Designing an antibody Fv against a Paenibacillus OmpR/PhoB-type domain-containing protein

Target sequence: MNEHKIYLRENCFIDFKKSIFMKKDLPCALTQNEIRLLELLTANSGQIVTYTALLAIFYDEIESRNLHVHMSRLRKKIEEVPRKPINLLSVRGIGYILVVQDPEIQRCAK

Starting Fv, with the heavy and light chains each numbered sequentially: VH: DVQLVESGGGLVQPGGSLRLSCTVSGISISSYDMTWVRQAPGKGLEYIGYISTGGSTNYADSVKGRFTISKDTSKNTVYLQMNSLRAEDTAVYYCARQLTQLLELDLWGQGTLVTVSS VL: DIQMTQSPSTLSASVGDRVTITCQSSQNIEDGFTVSWYQQKPGKAPKLLIYWDYILQSGVPSRFSGSGSGTEFTLTISSLQPDDFATYYCAGFRYGTPVTFGQGTKLEIK

Computed backbone of the complex, before any changes:
């Protein structure tokens, strides 16, 4: 298994080693903050990650204060339709959840 | 393949007790919330409760205090202990996997029938 | 607690028809509330169709779609097929509360 690649859906994956999101055949560079966010979200895939936990990635930077702006930018890179997401979902009032491809499907797709 | 098999159903008198089992193969129950849902004959679906990956439980008001959900991860099995059974508890009982905290009950067993009758 | 009121109770339709089933929540719950849709055939367990109001479960035909906001949620079948005659249930979920199913809609051949 390639542990540094996480599939969100068919042919679309995060490559943590290269700091890119591969959308089929199109690489998209991920910033350092986007990588930190995705590391936390994938480590907790299928679980809601609270606003507090997500904001902690930005240390004491209140100027990163609009978490939703960072998530909107991330959606533009990873979602097919950013305004109607299927992987990075906002649980209003609580936090965010990243829905990844079922591990069984990922094993079969190799 | 992933399979969920309920067992332990049968005929029981009012006031009695019964323990249902949901034996899971192909996935580890330590990785998923597991849910019980029942369906009375000719009626709709009714949520019973769940057990989280960490062992926390949640129950519908209709069964609180009478039903207990537990699990044994070494046997990959979820249990539903039903006490103080009533006629209205007569139903097919399903276990299901909750894939994420978004309530995707994406895998279901075939169910086991519990009949509460004198 | 939240009640999910599903309509209609029974729907008669022909192959090729567009059908819509509606579920209404008793309260407008914005924090953490989501609706899923299930199909059930006689003697069988329910099958997940839609979650997060509009996300199609893997393997479900694209003629199924979901939408909703506020208190009103819908399941639409764009062109009814013979395999679609079944009973349909919505399920409302708010993080930290019990799941609530609608009472069901039986979809019958006209």
């Amino acid at each position: 298994m390639n542990e540094h690649k996480i599939y969100l859906r068919e042919n679309c994956f995060i490559d943590f080693k290269k700091s890119i999101f591969m959308k089929k055949d199109l690489p998209c560079a991920l910033t350092q903050n986007e990588i930190r966010l995705l590391e936390l979200l994938t480590a907790n895939s299928g679980q809601i990650v609270t606003y507090t936990a997500l904001l902690a990635i930005f240390y004491d930077e209140i100027e990163s204060r609009n978490l939703h702006v960072h998530m909107s930018r991330l959606r533009k890179k990873i979602e097919e339709v950013p305004r109607k997401p299927i992987n990075l979902l906002s649980v209003r009032g609580i936090g965010y959840i990243l829905v990844v491809q079922d591990p069984e499907i990922q094993r079969c797709a190799k | 393949d992933v399979q969920l098999v309920e067992s332990g159903g049968g005929l029981v008198q009012p006031g009695g007790s019964l323990r249902l089992s949901c034996t899971v193969s192909g996935i580890s129950i330590s990785s998923y919330d597991m849910t019980w849902v029942r369906q009375a004959p000719g009626k709709g679906l009714e949520y019973i409760g769940y057990i989280s990956t960490g062992g926390s439980t949640n129950y519908a008001d209709s069964v609180k205090g009478r039903f207990t959900i537990s699990k044994d991860t070494s046997k990959n099995t979820v249990y539903l202990q039903m006490n103080s059974l009533r006629a209205e508890d007569t139903a097919v009982y399903y276990c299901a996997r909750q894939l994420t905290q978004l309530l995707e009950l994406d895998l279901w067993g075939q169910g086991t029938l519990v009949t509460v009758s004198s | 607690d939240i009640q999910m009121t599903q309509s209609p109770s029974t729907l008669s339709a022909s192959v090729g028809d567009r059908v819509t089933i509606t579920c209404q929540s008793s309260q407008n719950i914005e924090d953490g509330f989501t609706v899923s849709w299930y199909q059930q055939k006689p003697g069988k367990a329910p099958k997940l169709l839609i979650y997060w109001d509009y996300i199609l479960q893997s393997g479900v035909p694209s003629r199924f779609s979901g939408s909703g906001s506020g208190t009103e949620f819908t399941l639409t079948i764009s062109s009814l097929q013979p395999d679609d005659f079944a009973t349909y249930y919505c399920a409302g979920f708010r993080y930290g509360t019990p799941v609530t199913f609608g009472q069901g809609t039986k979809l019958e051949i006209k």

All structures and binding effects described here are computed predictions, not measurements.

1. The starting Fv is the first template, meaning the best design so far. Light E30 forms a salt bridge with target R92, light Y54 rests on target K84 and hydrogen-bonds to the target P85 backbone, and light I55 contacts target I86 and L89. How does light E30D/Y54F/I55Y fare? It is predicted to fare far worse, with no dependable pose. A shorter acid, a missing hydroxyl or added bulk could each be responsible.

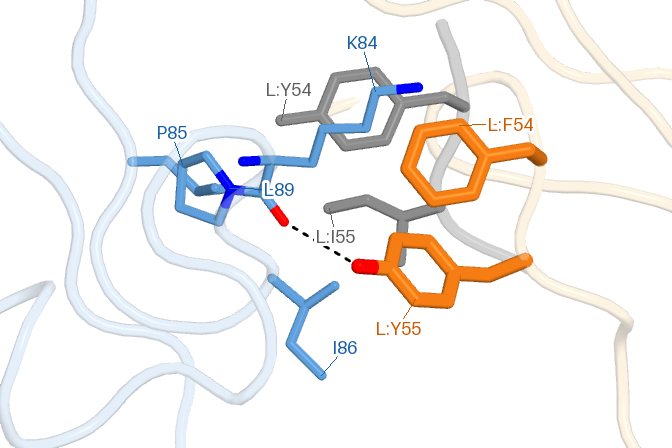
Light I55Y and Y54F beside target K84, P85, I86 and L89, with old side chains gray, new ones orange and target residues blue. Dashes in these pictures mark polar contacts in a single prediction; the text goes by what most predictions agree on, which may be fewer bonds.

2. Heavy Q101 hydrogen-bonds to the backbones of target G46 and I48 and lies against target Q47; heavy S31 and light T34 make no lasting contact. Would you expect heavy S31N/Q101N with light T34V to destabilise the complex? Yes, it is likely much destabilised, and no reliable pose emerges. Asparagine may be too short to reach the target I48 backbone, though the other replacements could contribute.

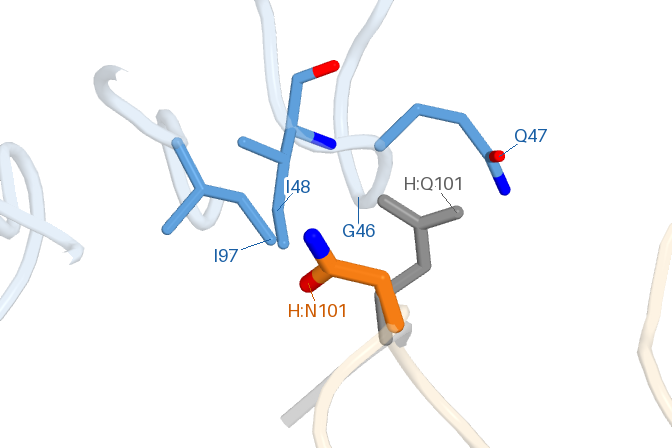
Heavy Q101N overlaid on the template's pose, near target G46, Q47 and I48.

3. Light Y95 sits against target I48 and I94. Which binds more strongly, light Y95F or the template? The template is predicted to, and the variant's placement is uncertain. Only a hydroxyl is removed, and it has no evident hydrogen bond to the target, so the contacts leave this loss unexplained.

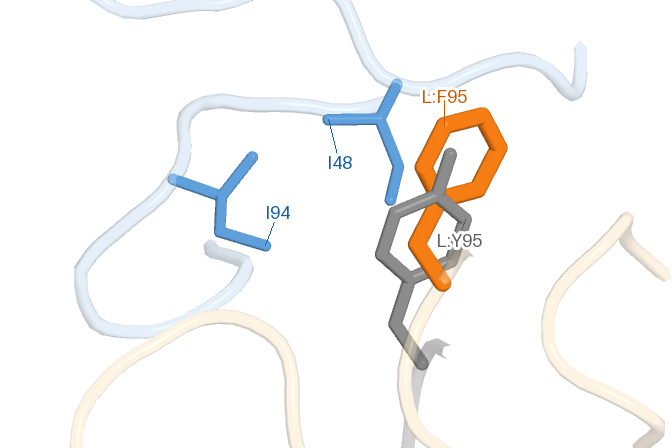
Light Y95F beside target I48 and I94.

4. Heavy T100 touches target G46, heavy Q101 holds target G46 to I48, and light G96 has no steady partner. How does heavy T100S/Q101N with light G96N compare? It fares far worse in the prediction, without a settled pose. Trimming two adjacent side chains may loosen the heavy CDR3's grip, while replacing glycine could strain the light CDR3.

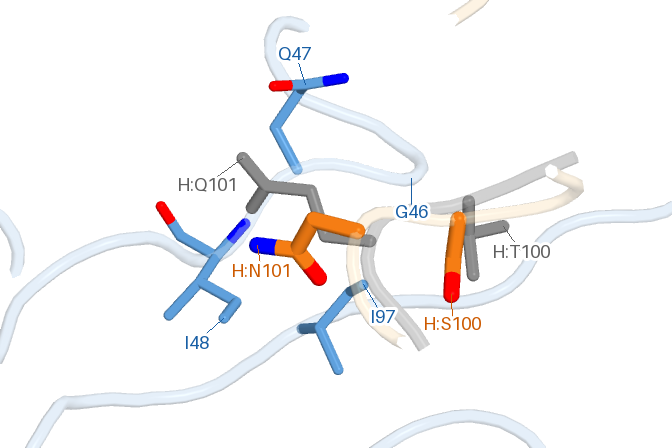
Heavy Q101N and T100S overlaid on the template's pose, near target G46, Q47 and I48.

5. Light D31 lies against target R92, light Y54 meets target K84 and P85, and light I55 meets target I86 and L89. Would light D31Y/Y54V/I55L destabilise the complex? Yes, probably severely, and the model cannot place it confidently. Losing an acid beside arginine, or tyrosine's ring and hydroxyl, might explain this.

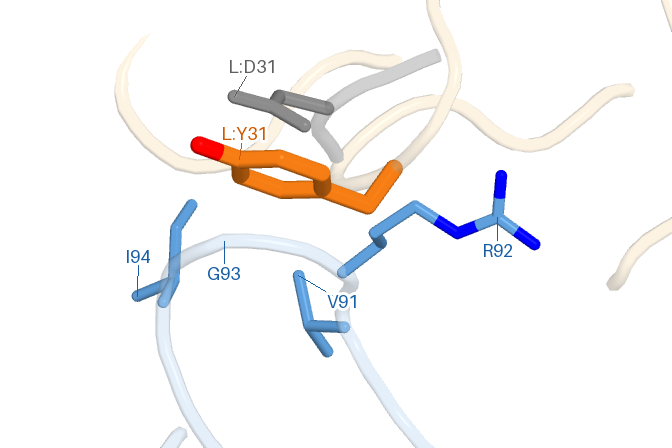
Light D31Y overlaid on the template's pose, near target V91, R92, G93 and I94.

6. Heavy R97 forms a salt bridge with target D102, heavy Q101 bonds to the target backbone, and heavy L102 contacts target I97. Which ranks higher, heavy R97N/Q101N/L102N or the template? The template, by a wide predicted margin; the variant has no trustworthy pose. Charge, reach and a hydrophobic side chain go together, so their costs cannot be separated.

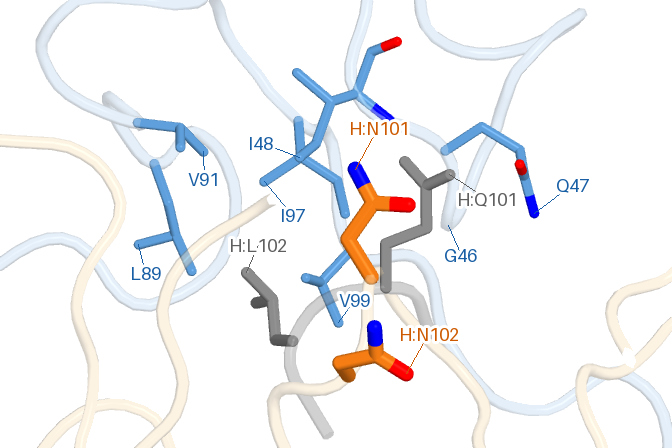
Heavy Q101N and L102N overlaid on the template's pose, near target G46, Q47, I48 and I97.

7. Light G32 shares a backbone hydrogen bond with target R92, light Y51 grazes target V99, and light Y95 contacts target I48 and I94. How does light G32I/Y51F/Y95W fare? Far worse, by prediction, with its position unresolved. Branched isoleucine may distort the loop where glycine sat, and tryptophan may crowd the target's isoleucines.

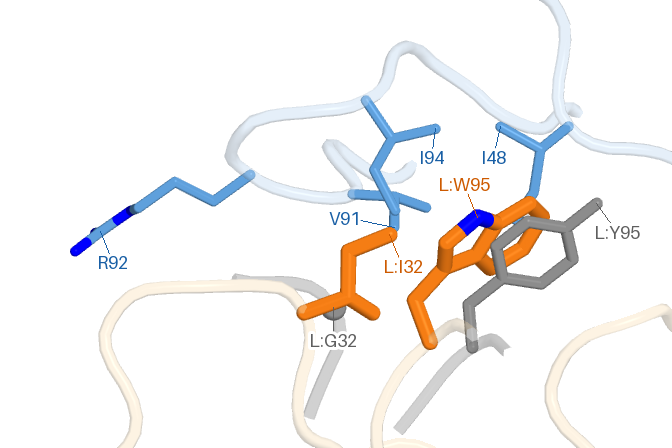
Light Y95W and G32I overlaid on the template's pose, near target I48, V91, R92 and I94.

8. Heavy T100 meets target G46, light Y54 meets target K84 and P85, and light Y95 covers target I48 and I94. Would heavy T100A with light Y54W/Y95E destabilise the complex? Yes, a large loss is expected, and no convincing pose appears. Glutamate seems a poor partner for two isoleucines, although its effect is not isolated.

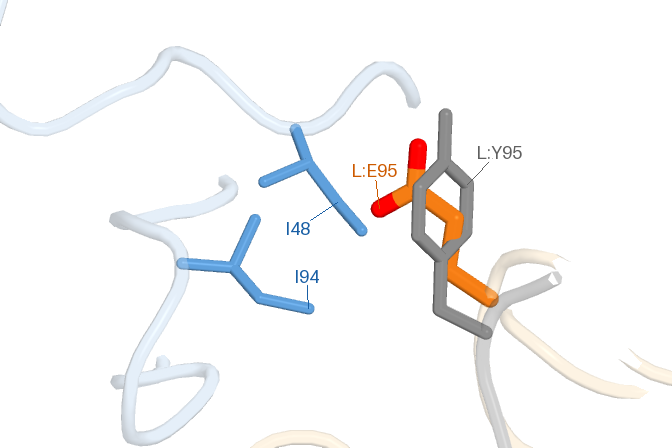
Light Y95E overlaid on the template's pose, near target I48 and I94.

9. Light I55 nestles against target I86 and L89. Which binds more strongly, light I55T or the template? The template appears stronger in the model, and the variant lacks a dependable pose. Threonine keeps the branching but is smaller and polar, suggesting that this patch needs hydrocarbon cover.

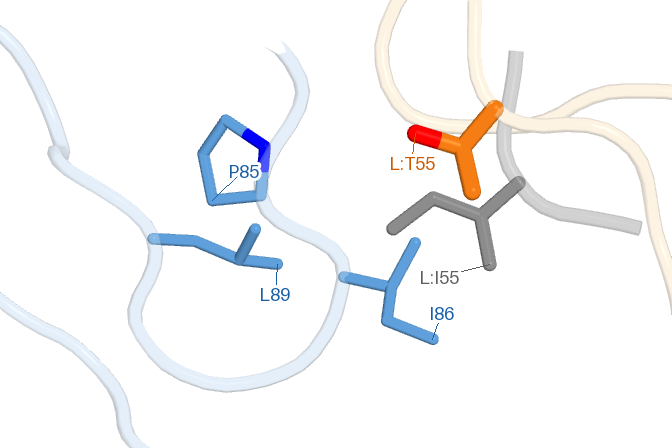
Light I55T beside target P85, I86 and L89.

10. Light W52 lies along the target strand at L89, S90 and V91. How does light W52Y fare? It is predicted to fare better and becomes the template. Tyrosine keeps the contact with target L89 and gains a hydrogen bond to the target S90 backbone. Satisfying a polar group on the strand probably outweighs the loss of ring surface.

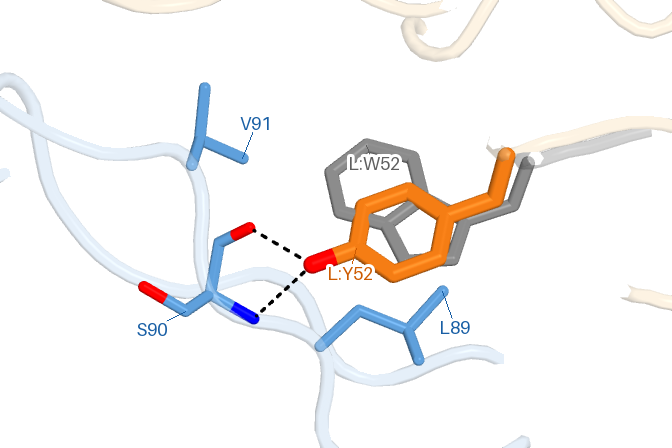
Light W52Y beside target L89, S90 and V91.

11. Heavy S28 has no lasting contact, heavy L99 brushes target D102, and light I55 contacts target I86 and L89. Would heavy S28R/L99P with light I55L destabilise the complex? No, stability likely stays about the same, and the template is kept. Heavy R28 forms a salt bridge with target E104, which heavy Y32 now touches too, but also approaches the like-charged target R107. Heavy P99 makes no steady contact, while light L55 keeps both hydrophobic partners. Gains and losses may cancel.

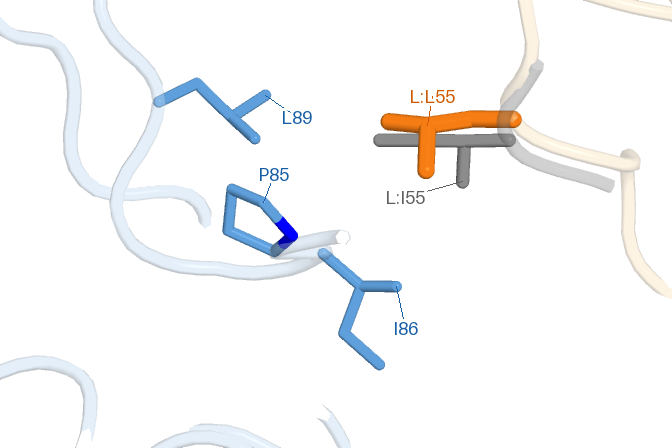
Light I55L beside target P85, I86 and L89.

12. Light G32 hydrogen-bonds to target R92, backbone to backbone. Which ranks higher, light G32V or the template? The template is predicted to bind far more strongly. Valine touches target I94, but the hydrogen bond disappears and the pose shifts. A side chain that branches right beside the backbone may not suit this loop.

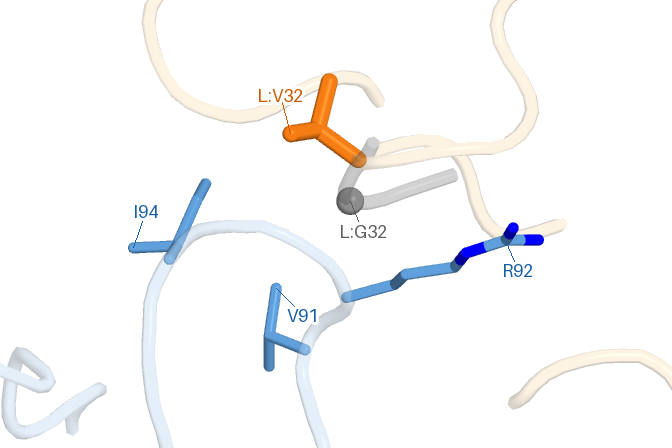
Light G32V beside target V91, R92 and I94.

13. Heavy Q101 bonds to the backbones of target G46 and I48 and leans on target Q47 and I48. How does heavy Q101R fare? Worse, according to the prediction. Arginine retains only the packing against target I48, losing both hydrogen bonds. With the asparagine variants, this suggests that glutamine's length and neutral amide both matter.

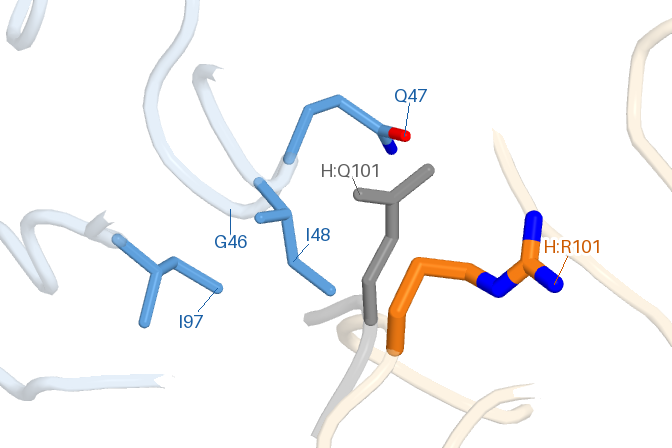
Heavy Q101R beside target G46, Q47 and I48.

14. Heavy S31 and light S58 have no steady partners, and light G32 bonds to the target R92 backbone. Would heavy S31N with light G32N/S58H destabilise the complex? No, it is likely stabilised, and this variant becomes the template. Light H58 reaches target I105, light N32 trades the backbone bond for contact with target I94, and heavy N31 still has no partner. That bond is apparently dispensable. Asparagine adopts glycine-like backbone shapes more readily than valine or isoleucine, which may help, but no single replacement can be credited.

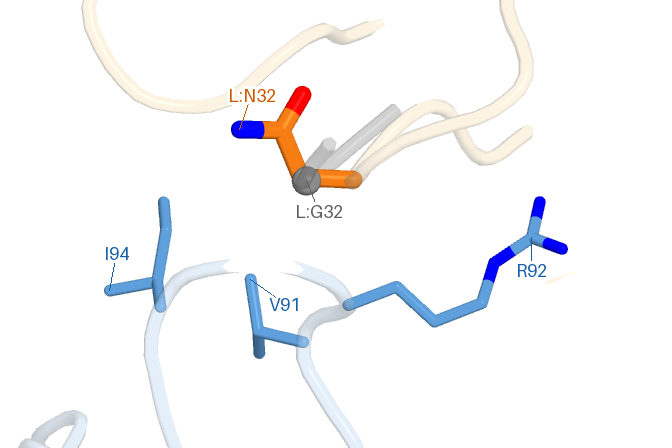
Light G32N beside target V91, R92 and I94.

15. Heavy L99 only skims target D102, while heavy L103 and light I29 make no lasting contact. Which binds more strongly, heavy L99F/L103S with light I29S or the template? The variant is predicted to, and all three replacements carry forward. Heavy F99 rests against target D102, and heavy T100 gains contact with target V99. The larger ring may fill a gap, though the serines, which have no steady target contact, could help by reshaping their loops.

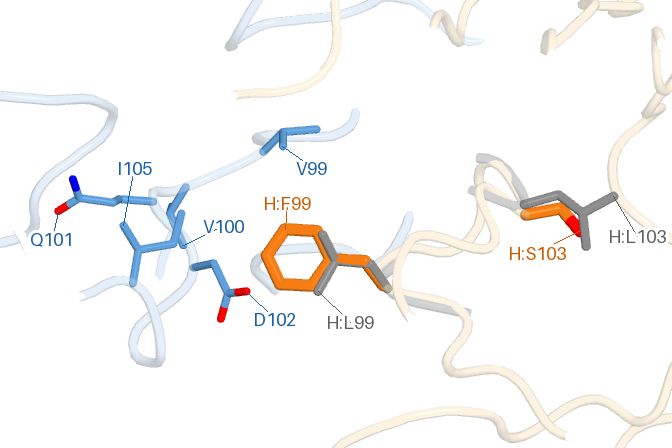
Heavy L99F and L103S near target V99, V100, Q101, D102 and I105.

16. Heavy F99 contacts target D102, light N32 now just brushes target V91, R92 and I94, and light Y52 engages target L89 and S90. How does heavy F99L with light N32G/Y52W fare? It is predicted to fare far worse, and the pose shifts. Light W52 has no steady contact, heavy L99 merely grazes target D102, and light G32 grazes target V91. Heavy V2, heavy T100 and light H58 lose target E104, V99 and I105, respectively. All three restored residues worked in the starting Fv, so the replacements kept since may depend on one another.

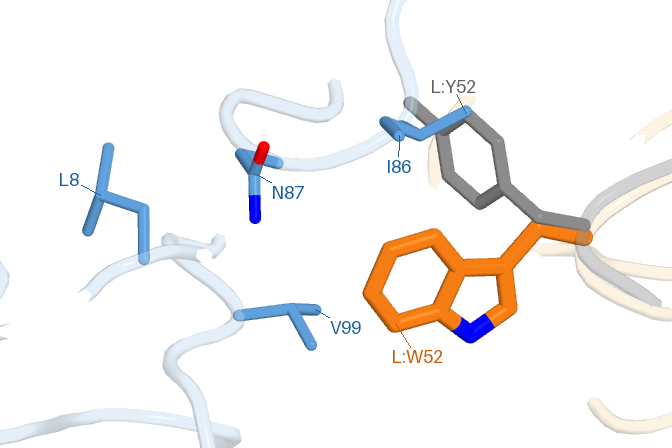
Light Y52W with the template overlaid on the variant's pose, near target L8, I86, N87 and V99.

17. Heavy F99 rests on target D102, heavy S103 has no steady partner, and light N32 lightly touches target V91, R92 and I94. Would heavy F99L/S103F with light N32G destabilise the complex? Yes, it is likely greatly destabilised, with no reliable pose. This variant shares two reversions with the previous one, hinting that heavy F99 or light N32 matters, although bulk at heavy 103 could also disturb the loop.

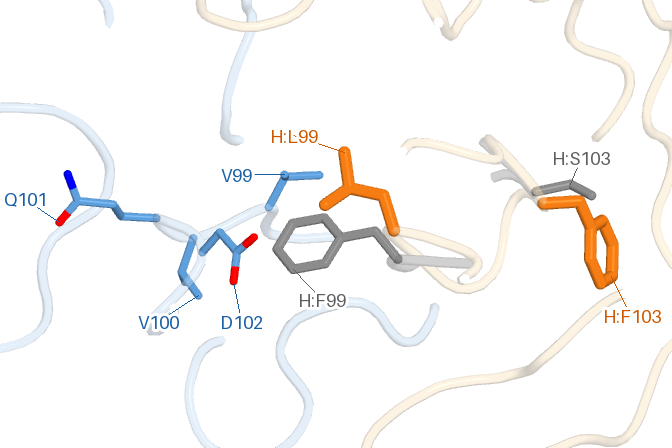
Heavy F99L and S103F overlaid on the template's pose, near target V99, V100, Q101 and D102.

The best design is variant 15, carrying heavy S31N/L99F/L103S and light I29S/G32N/W52Y/S58H. It has a confidently modelled interface and is predicted to bind far better than the starting Fv.

Final sequence: VH: DVQLVESGGGLVQPGGSLRLSCTVSGISISNYDMTWVRQAPGKGLEYIGYISTGGSTNYADSVKGRFTISKDTSKNTVYLQMNSLRAEDTAVYYCARQFTQLSELDLWGQGTLVTVSS VL: DIQMTQSPSTLSASVGDRVTITCQSSQNSEDNFTVSWYQQKPGKAPKLLIYYDYILQHGVPSRFSGSGSGTEFTLTISSLQPDDFATYYCAGFRYGTPVTFGQGTKLEIK

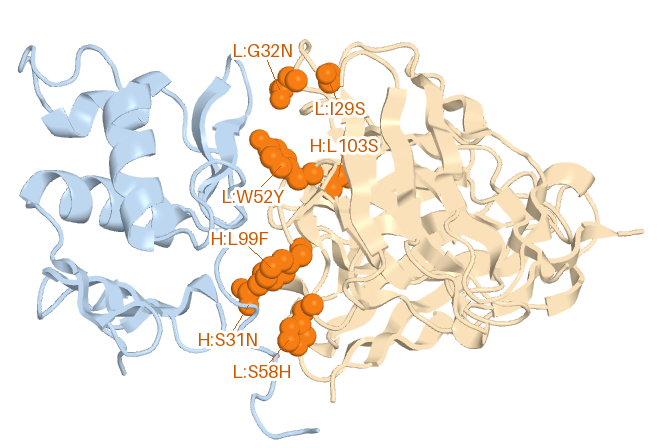
The final complex, with the target pale blue, the binder pale orange and side chains that differ from the start as orange spheres.

The predictions favor a binder that hydrogen-bonds to the target's exposed backbone while covering the hydrophobic side chains nearby. Single replacements give the clearest evidence: glutamine at heavy 101 for target G46 to I48, tyrosine at light 52 for target L89 and S90, and tyrosine at light 95 for target I48 and I94. Light 55 needs an aliphatic residue against target I86 and L89, with leucine apparently tolerated as well as isoleucine.

Other preferences rest on combined replacements. These are heavy R97 and F99 at target D102, heavy T100 at target G46 and V99, heavy L102 at target I97, light Y54 at target K84 and P85, light H58 at target I105, and asparagine at light 32.

The predictions argue against branching beside the backbone at light 32, a small polar residue at light 55, a shorter or charged residue at heavy 101, and exchanging the tyrosine at light 95 even for phenylalanine.